Mutational analysis of a minibinder against a Fibrobacter DUF4314 protein

A loop glutamate, set between an aspartate and another glutamate in a short acidic stretch, marks the site addressed here on the DUF4314 domain-containing protein from Fibrobacter. All structures are computed models, and every effect on binding is a prediction drawn from them rather than a measurement.

Target sequence, possibly a single domain of the protein: MEQGKFKVGDRIRIVRMDGEPEYSGREGVIDHVSPAYEPLGILEQLHGTWGGLAVQPERDEIEIIQQGE

Starting minibinder, 80 residues: GKIIEVKSPEELAELAERVIRELEEMGEARAERVAQTLRVVQFERLMDARKFQEILSEFLADPSPEGLDRLGEEAHAALQ

Modelled complex:
Amino acid sequence: MEQGKFKVGDRIRIVRMDGEPEYSGREGVIDHVSPAYEPLGILEQLHGTWGGLAVQPERDEIEIIQQGE
Amino acid sequence: GKIIEVKSPEELAELAERVIRELEEMGEARAERVAQTLRVVQFERLMDARKFQEILSEFLADPSPEGLDRLGEEAHAALQ
Repeated sequence: MEQGKFKVGDRIRIVRMDGEPEYSGREGVIDHVSPAYEPLGILEQLHGTWGGLAVQPERDEIEIIQQGE
Repeated sequence: GKIIEVKSPEELAELAERVIRELEEMGEARAERVAQTLRVVQFERLMDARKFQEILSEFLADPSPEGLDRLGEEAHAALQ
């Protein structure tokens, strides 16, 4: 298992999404993972079935509640 | 409304950078997340250039909260 890695298919719970209180408590399945790219200031981003906004693990508090295949 | 025509990949990149910076300068968390998603779409080349020009131009023509939500939805769709 790679440490700190999220992958497509993982189910997560959003404990707190910085600046987005409506997302607290949502669950969903990751359907896209965008790696961080420091030269452009891009944070790692997770997209999934919880809604239209990306989760950013560096800023947000999330839990993996079921690993995908 | 005005559609910003771009004639080259360089001009499209400039349009994208302009929109992204405007979103970042709004100081709102949702705008910042949408800006980050647009950077990914651009960096990974996930969207057709004509479509990208279109959604960026549409946002600049209507930078309302609804316009932001539409921009975010279009950027998210490109990831699928």

That glutamate is target E20. In the starting model, binder helix 2 runs from this acidic stretch toward target Y37 and L40, while helix 4 lies against target H32, H47 and G52. Each round introduces mutations into the reference, meaning the best design so far, and is judged against it. All mutations are in the binder.

Round 1. Following R33D and R39V, predicted binding to the target is greatly reduced. In the reference, binder R33 rests on target M17, hydrogen-bonds to the backbone of D18 and A54, and forms a salt bridge with D60, while binder R39 lies against target I42. The variant cannot be placed reliably. A short, negative aspartate probably suits this acidic area poorly, although R39V may contribute. Neither mutation is kept.

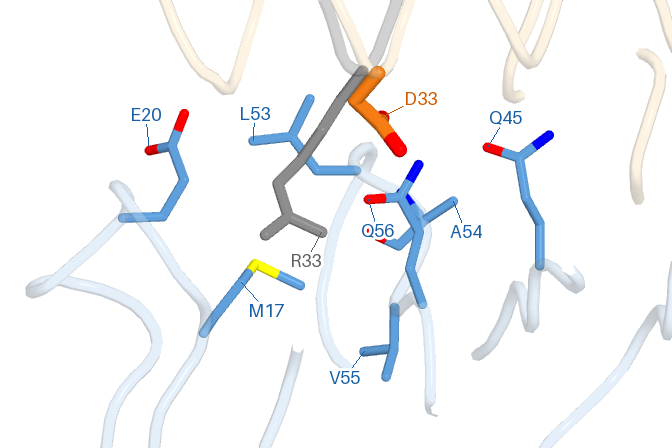
R33D superposed on the earlier pose, with the old side chain in gray, the new one in orange, and target residues including M17, E20 and A54 in blue. Throughout, dashed lines are the polar contacts of just the one model drawn; the discussion ignores those that don't recur across predictions.

Round 2. After E32Q, R33G and L79I, the binder is expected to bind far more loosely. No dependable binding mode emerges. In the reference, binder E32 pairs with target R59, and binder L79 contacts target H32 and H47. Glycine removes the entire R33 side chain and tends to destabilize helices, making it a plausible but unisolated cause. The starting design remains the reference.

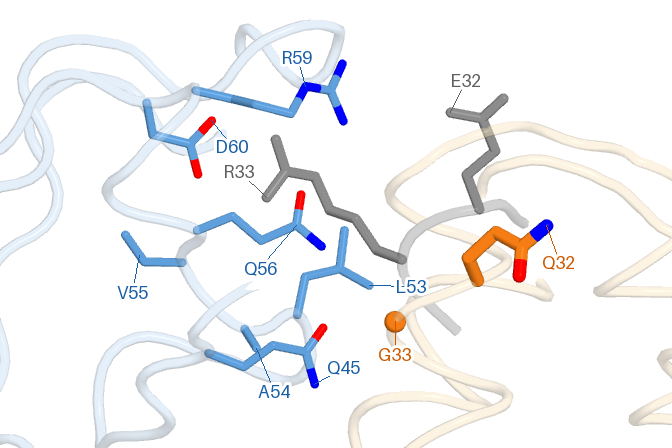
R33G and E32Q, with target A54, Q56, R59 and D60.

Round 3. L46H is annotated as affinity-enhancing in the prediction. This binder loop position only grazes target H32, as either leucine or histidine, so its own contacts do not explain the gain. Elsewhere, binder R33 comes to rest on target Q56, and binder H76 gains a hydrogen bond to target D31, suggesting an indirect adjustment of the fit. L46H is carried forward.

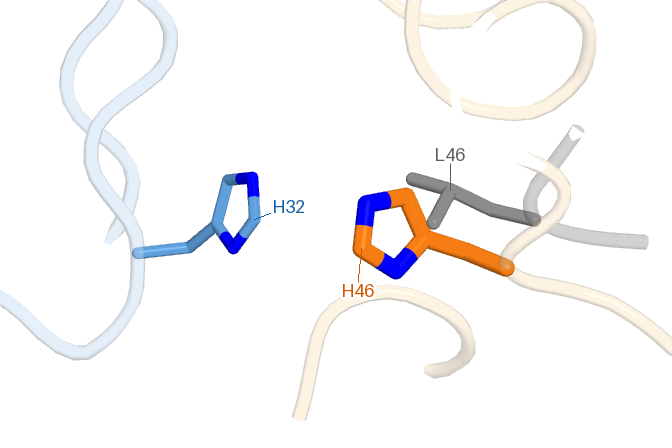
L46H, with target H32.

Round 4. Following A29S and Q36N, modelled binding is enhanced. Binder S29, in helix 2, keeps the alanine's contact with target G19 and adds hydrogen bonds to target E20 and the D18 backbone. Binder N36 retains a backbone hydrogen bond to target Q45 but gives up the glutamine's contacts with G41, I42 and L43. A small hydroxyl plausibly suits the acidic loop, though the two mutations are not separated. Both enter the reference.

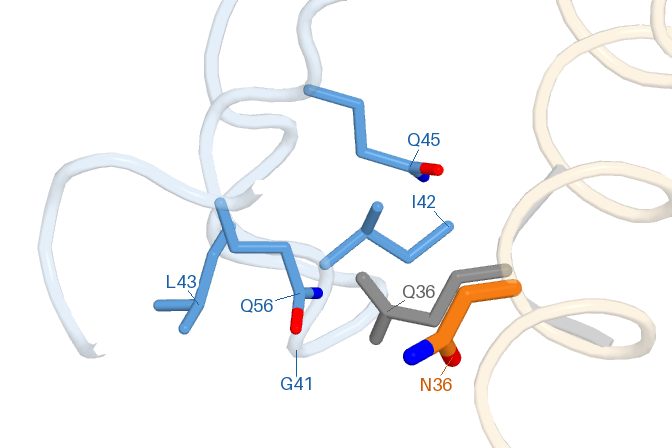
Q36N, with target G41, I42, L43 and Q45.

Round 5. After R30M, N36Q and T37H, the binder is predicted to bind much more loosely. In the reference, binder R30 forms salt bridges with target E20 and E22 and leans on L53, while binder T37 hydrogen-bonds to target Q45 and H47. The variant has no trustworthy placement. Since N36Q merely restores the starting residue, lost charge at position 30 or added bulk at 37 is the likelier cause. All three are discarded.

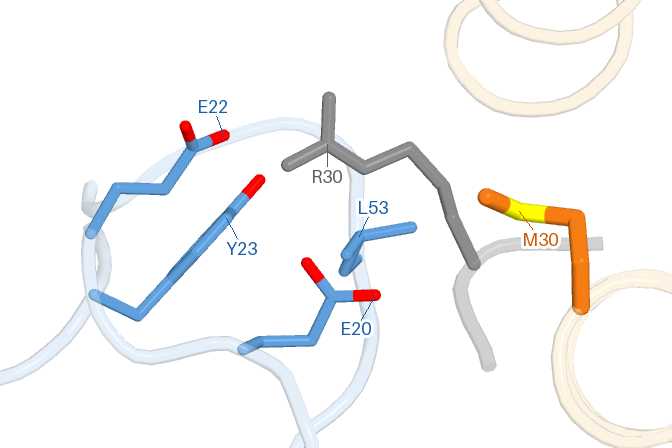
R30M superposed on the earlier pose, with target E20, E22, Y23 and L53.

Round 6. The computed annotation for R30Q, R33D and E44S is strongly affinity-reducing. The mutations remove both arginines facing the target's acidic loop, along with binder E44, which hydrogen-bonds to target H32 and Y37. The geometry of the complex becomes uncertain. Lost charge complementarity is a reasonable inference, but the individual contributions are unresolved. The reference stands.

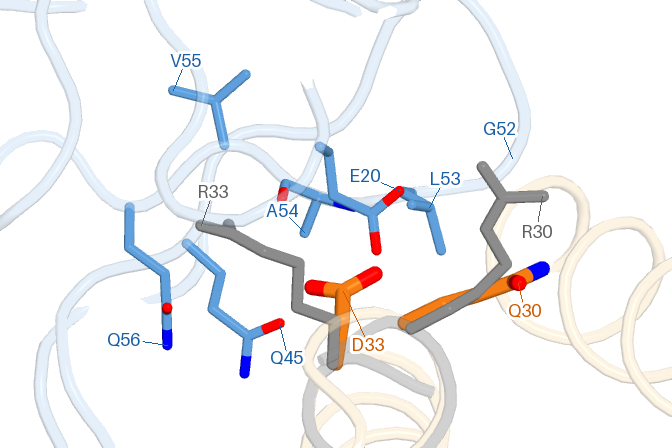
R33D and R30Q superposed on the earlier pose, with target E20, L53, A54 and Q56.

Round 7. Following F43R, predicted binding is reduced. Binder F43, in helix 2, sits against target Y37 and L40. Arginine stays on Y37 and hydrogen-bonds to it, but leaves L40. Binder T37 also loses its hydrogen bond to target Q45 and its packing against H47, and binder E44 loses its hydrogen bond to target Y37. In this background, the losses appear to outweigh the new bond, and F43 is retained.

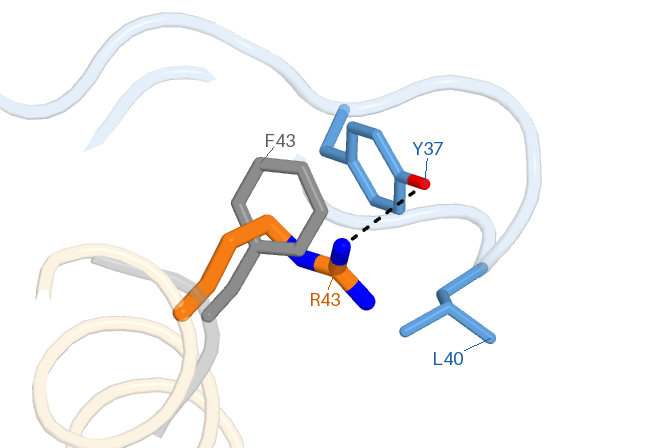
F43R, with target Y37 and L40.

Round 8. After R70E, the binder is expected to bind more loosely. Neither side chain at this helix 4 position keeps a lasting contact with the target, yet the hydrogen bond from binder T37 to target Q45 disappears. The charge reversal may act indirectly, but local contacts offer no explanation. The mutation is dropped.

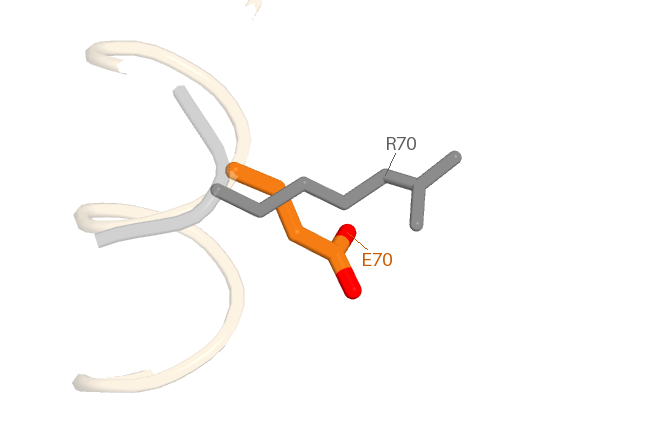
R70E, with no target residue near enough to draw.

Round 9. V40N, F43W and D69E are together annotated as affinity-enhancing in the model. Binder N40 only brushes target S34 and P35, whereas valine sits against S34, and binder W43 lacks the phenylalanine's stable contacts. In helix 4, binder E69 rests on target Y23 and hydrogen-bonds to it, despite the nearby negative charge of target E22; the shorter aspartate has no persistent partner. Binder S29 also trades its hydrogen bond to target E20 for one to R59. The longer reach of E69 may explain the gain, but no variant isolates it. All three mutations are carried forward.

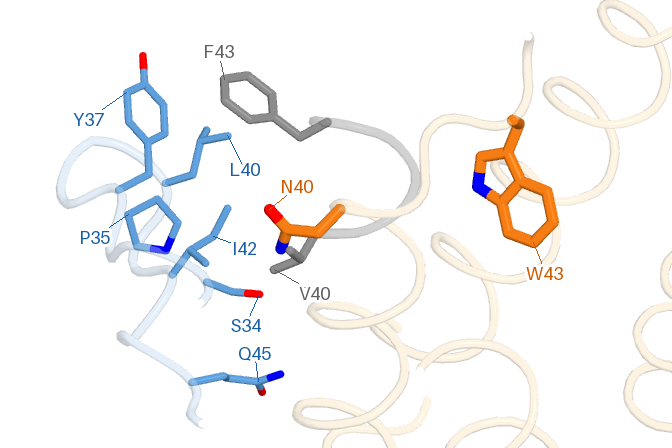
V40N and F43W, with target S34, P35, Y37 and L40.

Round 10. Following E73D and L79I, computed binding is sharply reduced. Binder E73 lies against target G52, which the shorter aspartate scarcely reaches. Binder I79 preserves the leucine's contacts with target H32 and H47, but binder E69 disengages from target Y23. Both new residues favor helices less than those they replace, so helix 4 may sit less well. Neither is adopted.

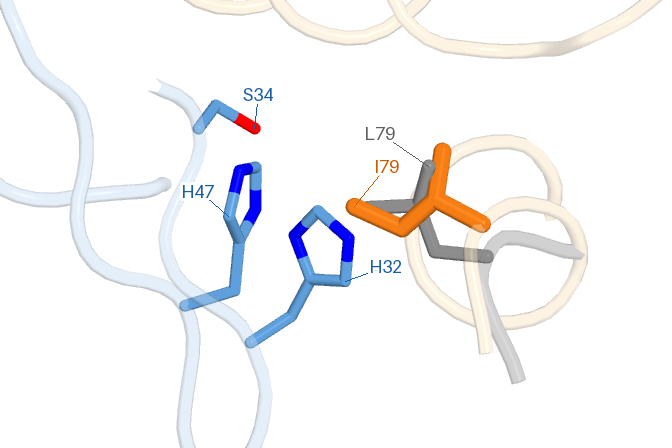
L79I, with target H32, S34 and H47.

Round 11. After W43R, the binder is predicted to bind more tightly. Arginine settles against target Y37, where tryptophan has no stable contact. Binder E44 gains a hydrogen bond to target H32, and binder R30 recovers its backbone hydrogen bond to target E20. Unlike in round 7, arginine replaces a disengaged residue and has N40 as a neighbor, which may explain the opposite outcome. R43 joins the reference.

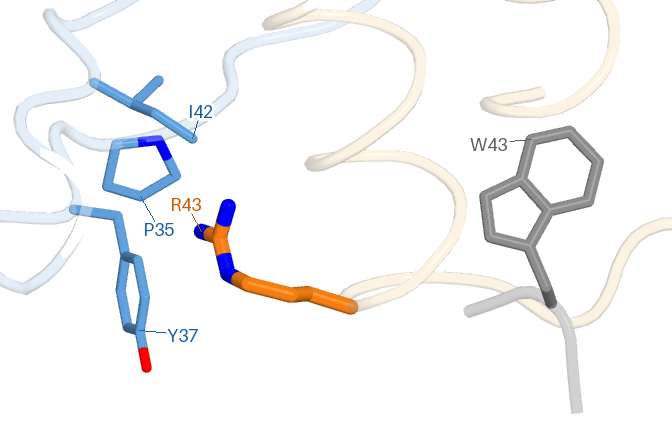
W43R, with the old binder superposed on the new pose beside target P35, Y37 and I42.

Round 12. The predicted annotation for R30Y and E73A is strongly affinity-reducing. The model finds no convincing arrangement of the two chains. Tyrosine cannot reproduce the salt bridge from binder R30 to target E20, and alanine may be too short to reach target G52 as binder E73 does. Either loss could be responsible, and the reference is unchanged.

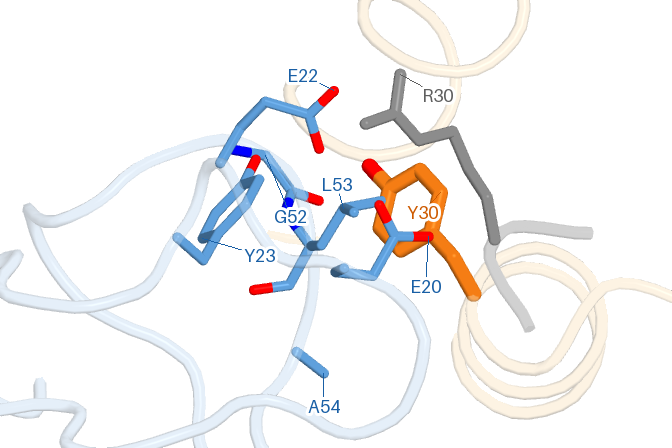
R30Y superposed on the earlier pose, with target E20, E22, G52 and L53.

Round 13. Following R30E and N40H, modelled binding is greatly reduced. Glutamate would put a negative charge beside target E20, turning an attraction into a probable repulsion. Histidine adds bulk where binder N40 now meets target S34. With no reliable structure for the complex, both explanations remain tentative. The pair is set aside.

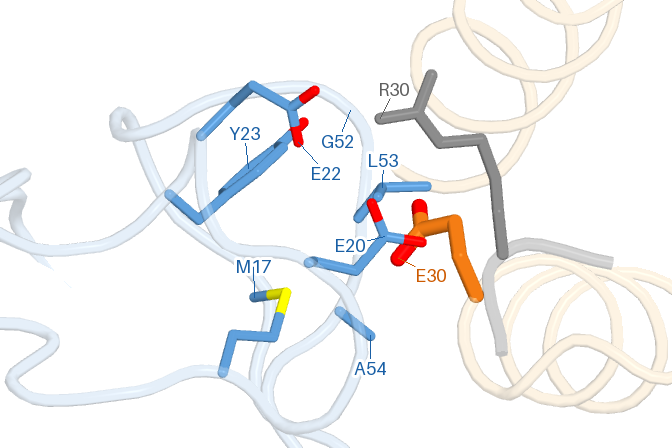
R30E superposed on the earlier pose, with target M17, E20, E22 and L53.

Round 14. After E32Q, the binder is expected to bind about as before. The salt bridge from binder E32 to target R59 gives way to hydrogen bonds from glutamine to target Q56 and R59. A neutral polar partner thus seems sufficient here, which also makes E32Q a less likely cause of the loss in round 2. The reference keeps E32.

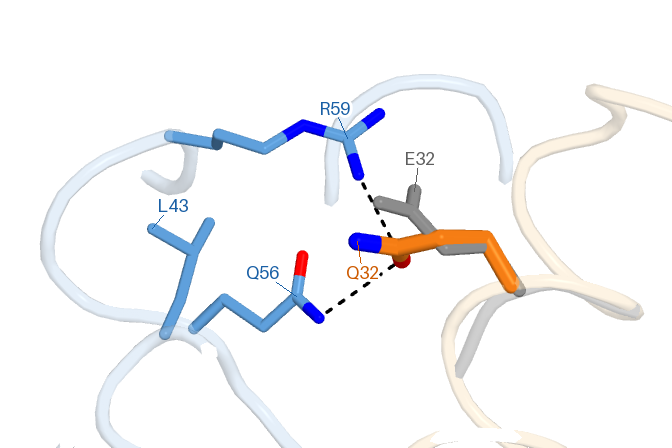
E32Q, with target L43, Q56 and R59.

Round 15. H76E is annotated as strongly affinity-reducing in the prediction. Binder H76, in helix 4, hydrogen-bonds to target D31 and nestles against D31, H47 and G48. Glutamate keeps only the H47 contact and brings a like charge close to D31, while binder E69 loses its hold on target Y23. Repulsion and the loss of the ring's packing probably unsettle this helix. H76 stays.

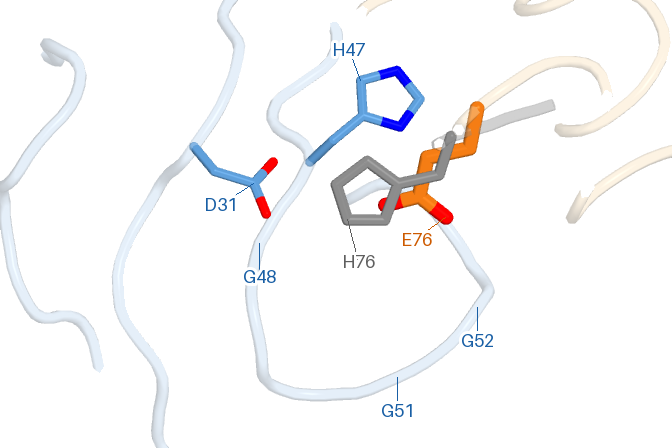
H76E, with target D31, H47 and G48.

Round 16. Following R30L, E73D and Q80R, predicted binding falls steeply. The binder's position on the target is left unresolved. Leucine removes the charge that pairs with target E20, aspartate shortens the side chain facing target G52, and arginine replaces the terminal glutamine that hydrogen-bonds to target D31. Earlier variants cast suspicion on the first two changes without isolating either. None is retained.

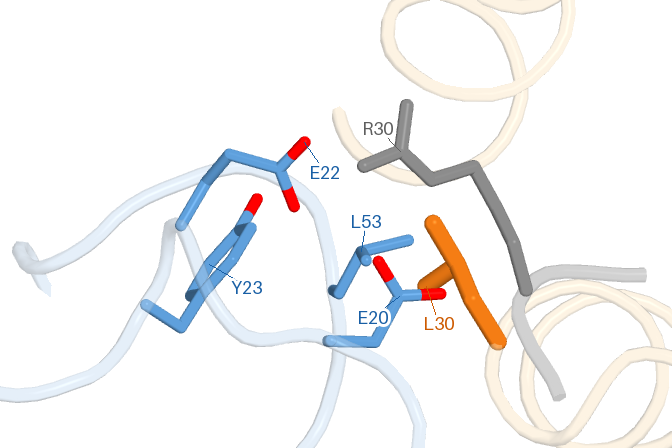
R30L superposed on the earlier pose, with target E20, E22, Y23 and L53.

Round 17. After N40I and Q80N, the binder is expected to bind far more loosely. Binder I40 keeps the contact with target S34 and adds Q45, while binder N80 keeps the hydrogen bond to target D31 and also presses against it. These local contacts do not explain the drop. Elsewhere, binder R33 leaves target Q56, and binder T37 and E44 lose hydrogen bonds to target Q45 and S34, respectively, suggesting a disturbance along helix 2. Both mutations are rejected.

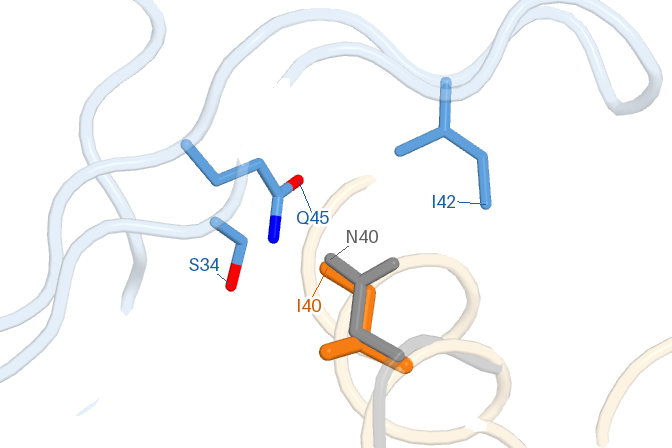
N40I, with target S34, I42 and Q45.

The best design overall is the reference established in round 11, which differs from the start by A29S, Q36N, V40N, F43R, L46H and D69E. It is predicted to bind far better than the starting design, and its interface is modelled with confidence.

Final sequence: GKIIEVKSPEELAELAERVIRELEEMGESRAERVANTLRNVQRERHMDARKFQEILSEFLADPSPEGLERLGEEAHAALQ

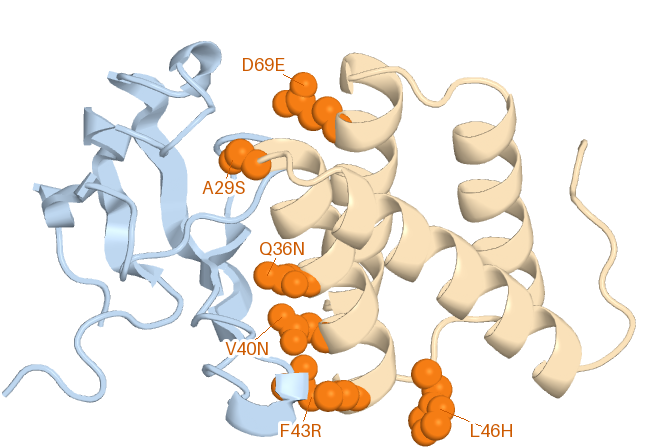
The final complex, with the target in pale blue, the binder in pale orange, and side chains that differ from the start as orange spheres.

The predictions favor long, positive side chains where binder helix 2 meets the target's acidic loops: R30 against target E20, and R33 against target D60 and the backbone of D18 and A54. Every variant replacing either arginine fares far worse, although each carries other mutations. Around them, the favored design uses small polar residues, with S29 at target D18, T37 at target Q45 and N40 at target S34. Binder N36 and R39 cover target I42, and binder E44 hydrogen-bonds to target H32 and S34. Position 32 accepts glutamate or glutamine opposite target R59. Position 43 appears to benefit from contact with target Y37, where arginine outperforms tryptophan but, in an earlier background, trails phenylalanine. Histidine is preferred to leucine at loop position 46, for no evident local reason.

Along helix 4, the predictions favor histidine at binder position 76, hydrogen-bonded to target D31 and seated against H47. It is supported by glutamates long enough to reach target Y23 from position 69 and target G52 from position 73, by L79 against target H32 and H47, and by Q80 at target D31. The models argue against acidic residues at binder positions 30, 33 and 76, and against R70E despite its lack of direct contact. On the weaker evidence of combined mutations, they also disfavor shortening E73 and pairing I40 with N80.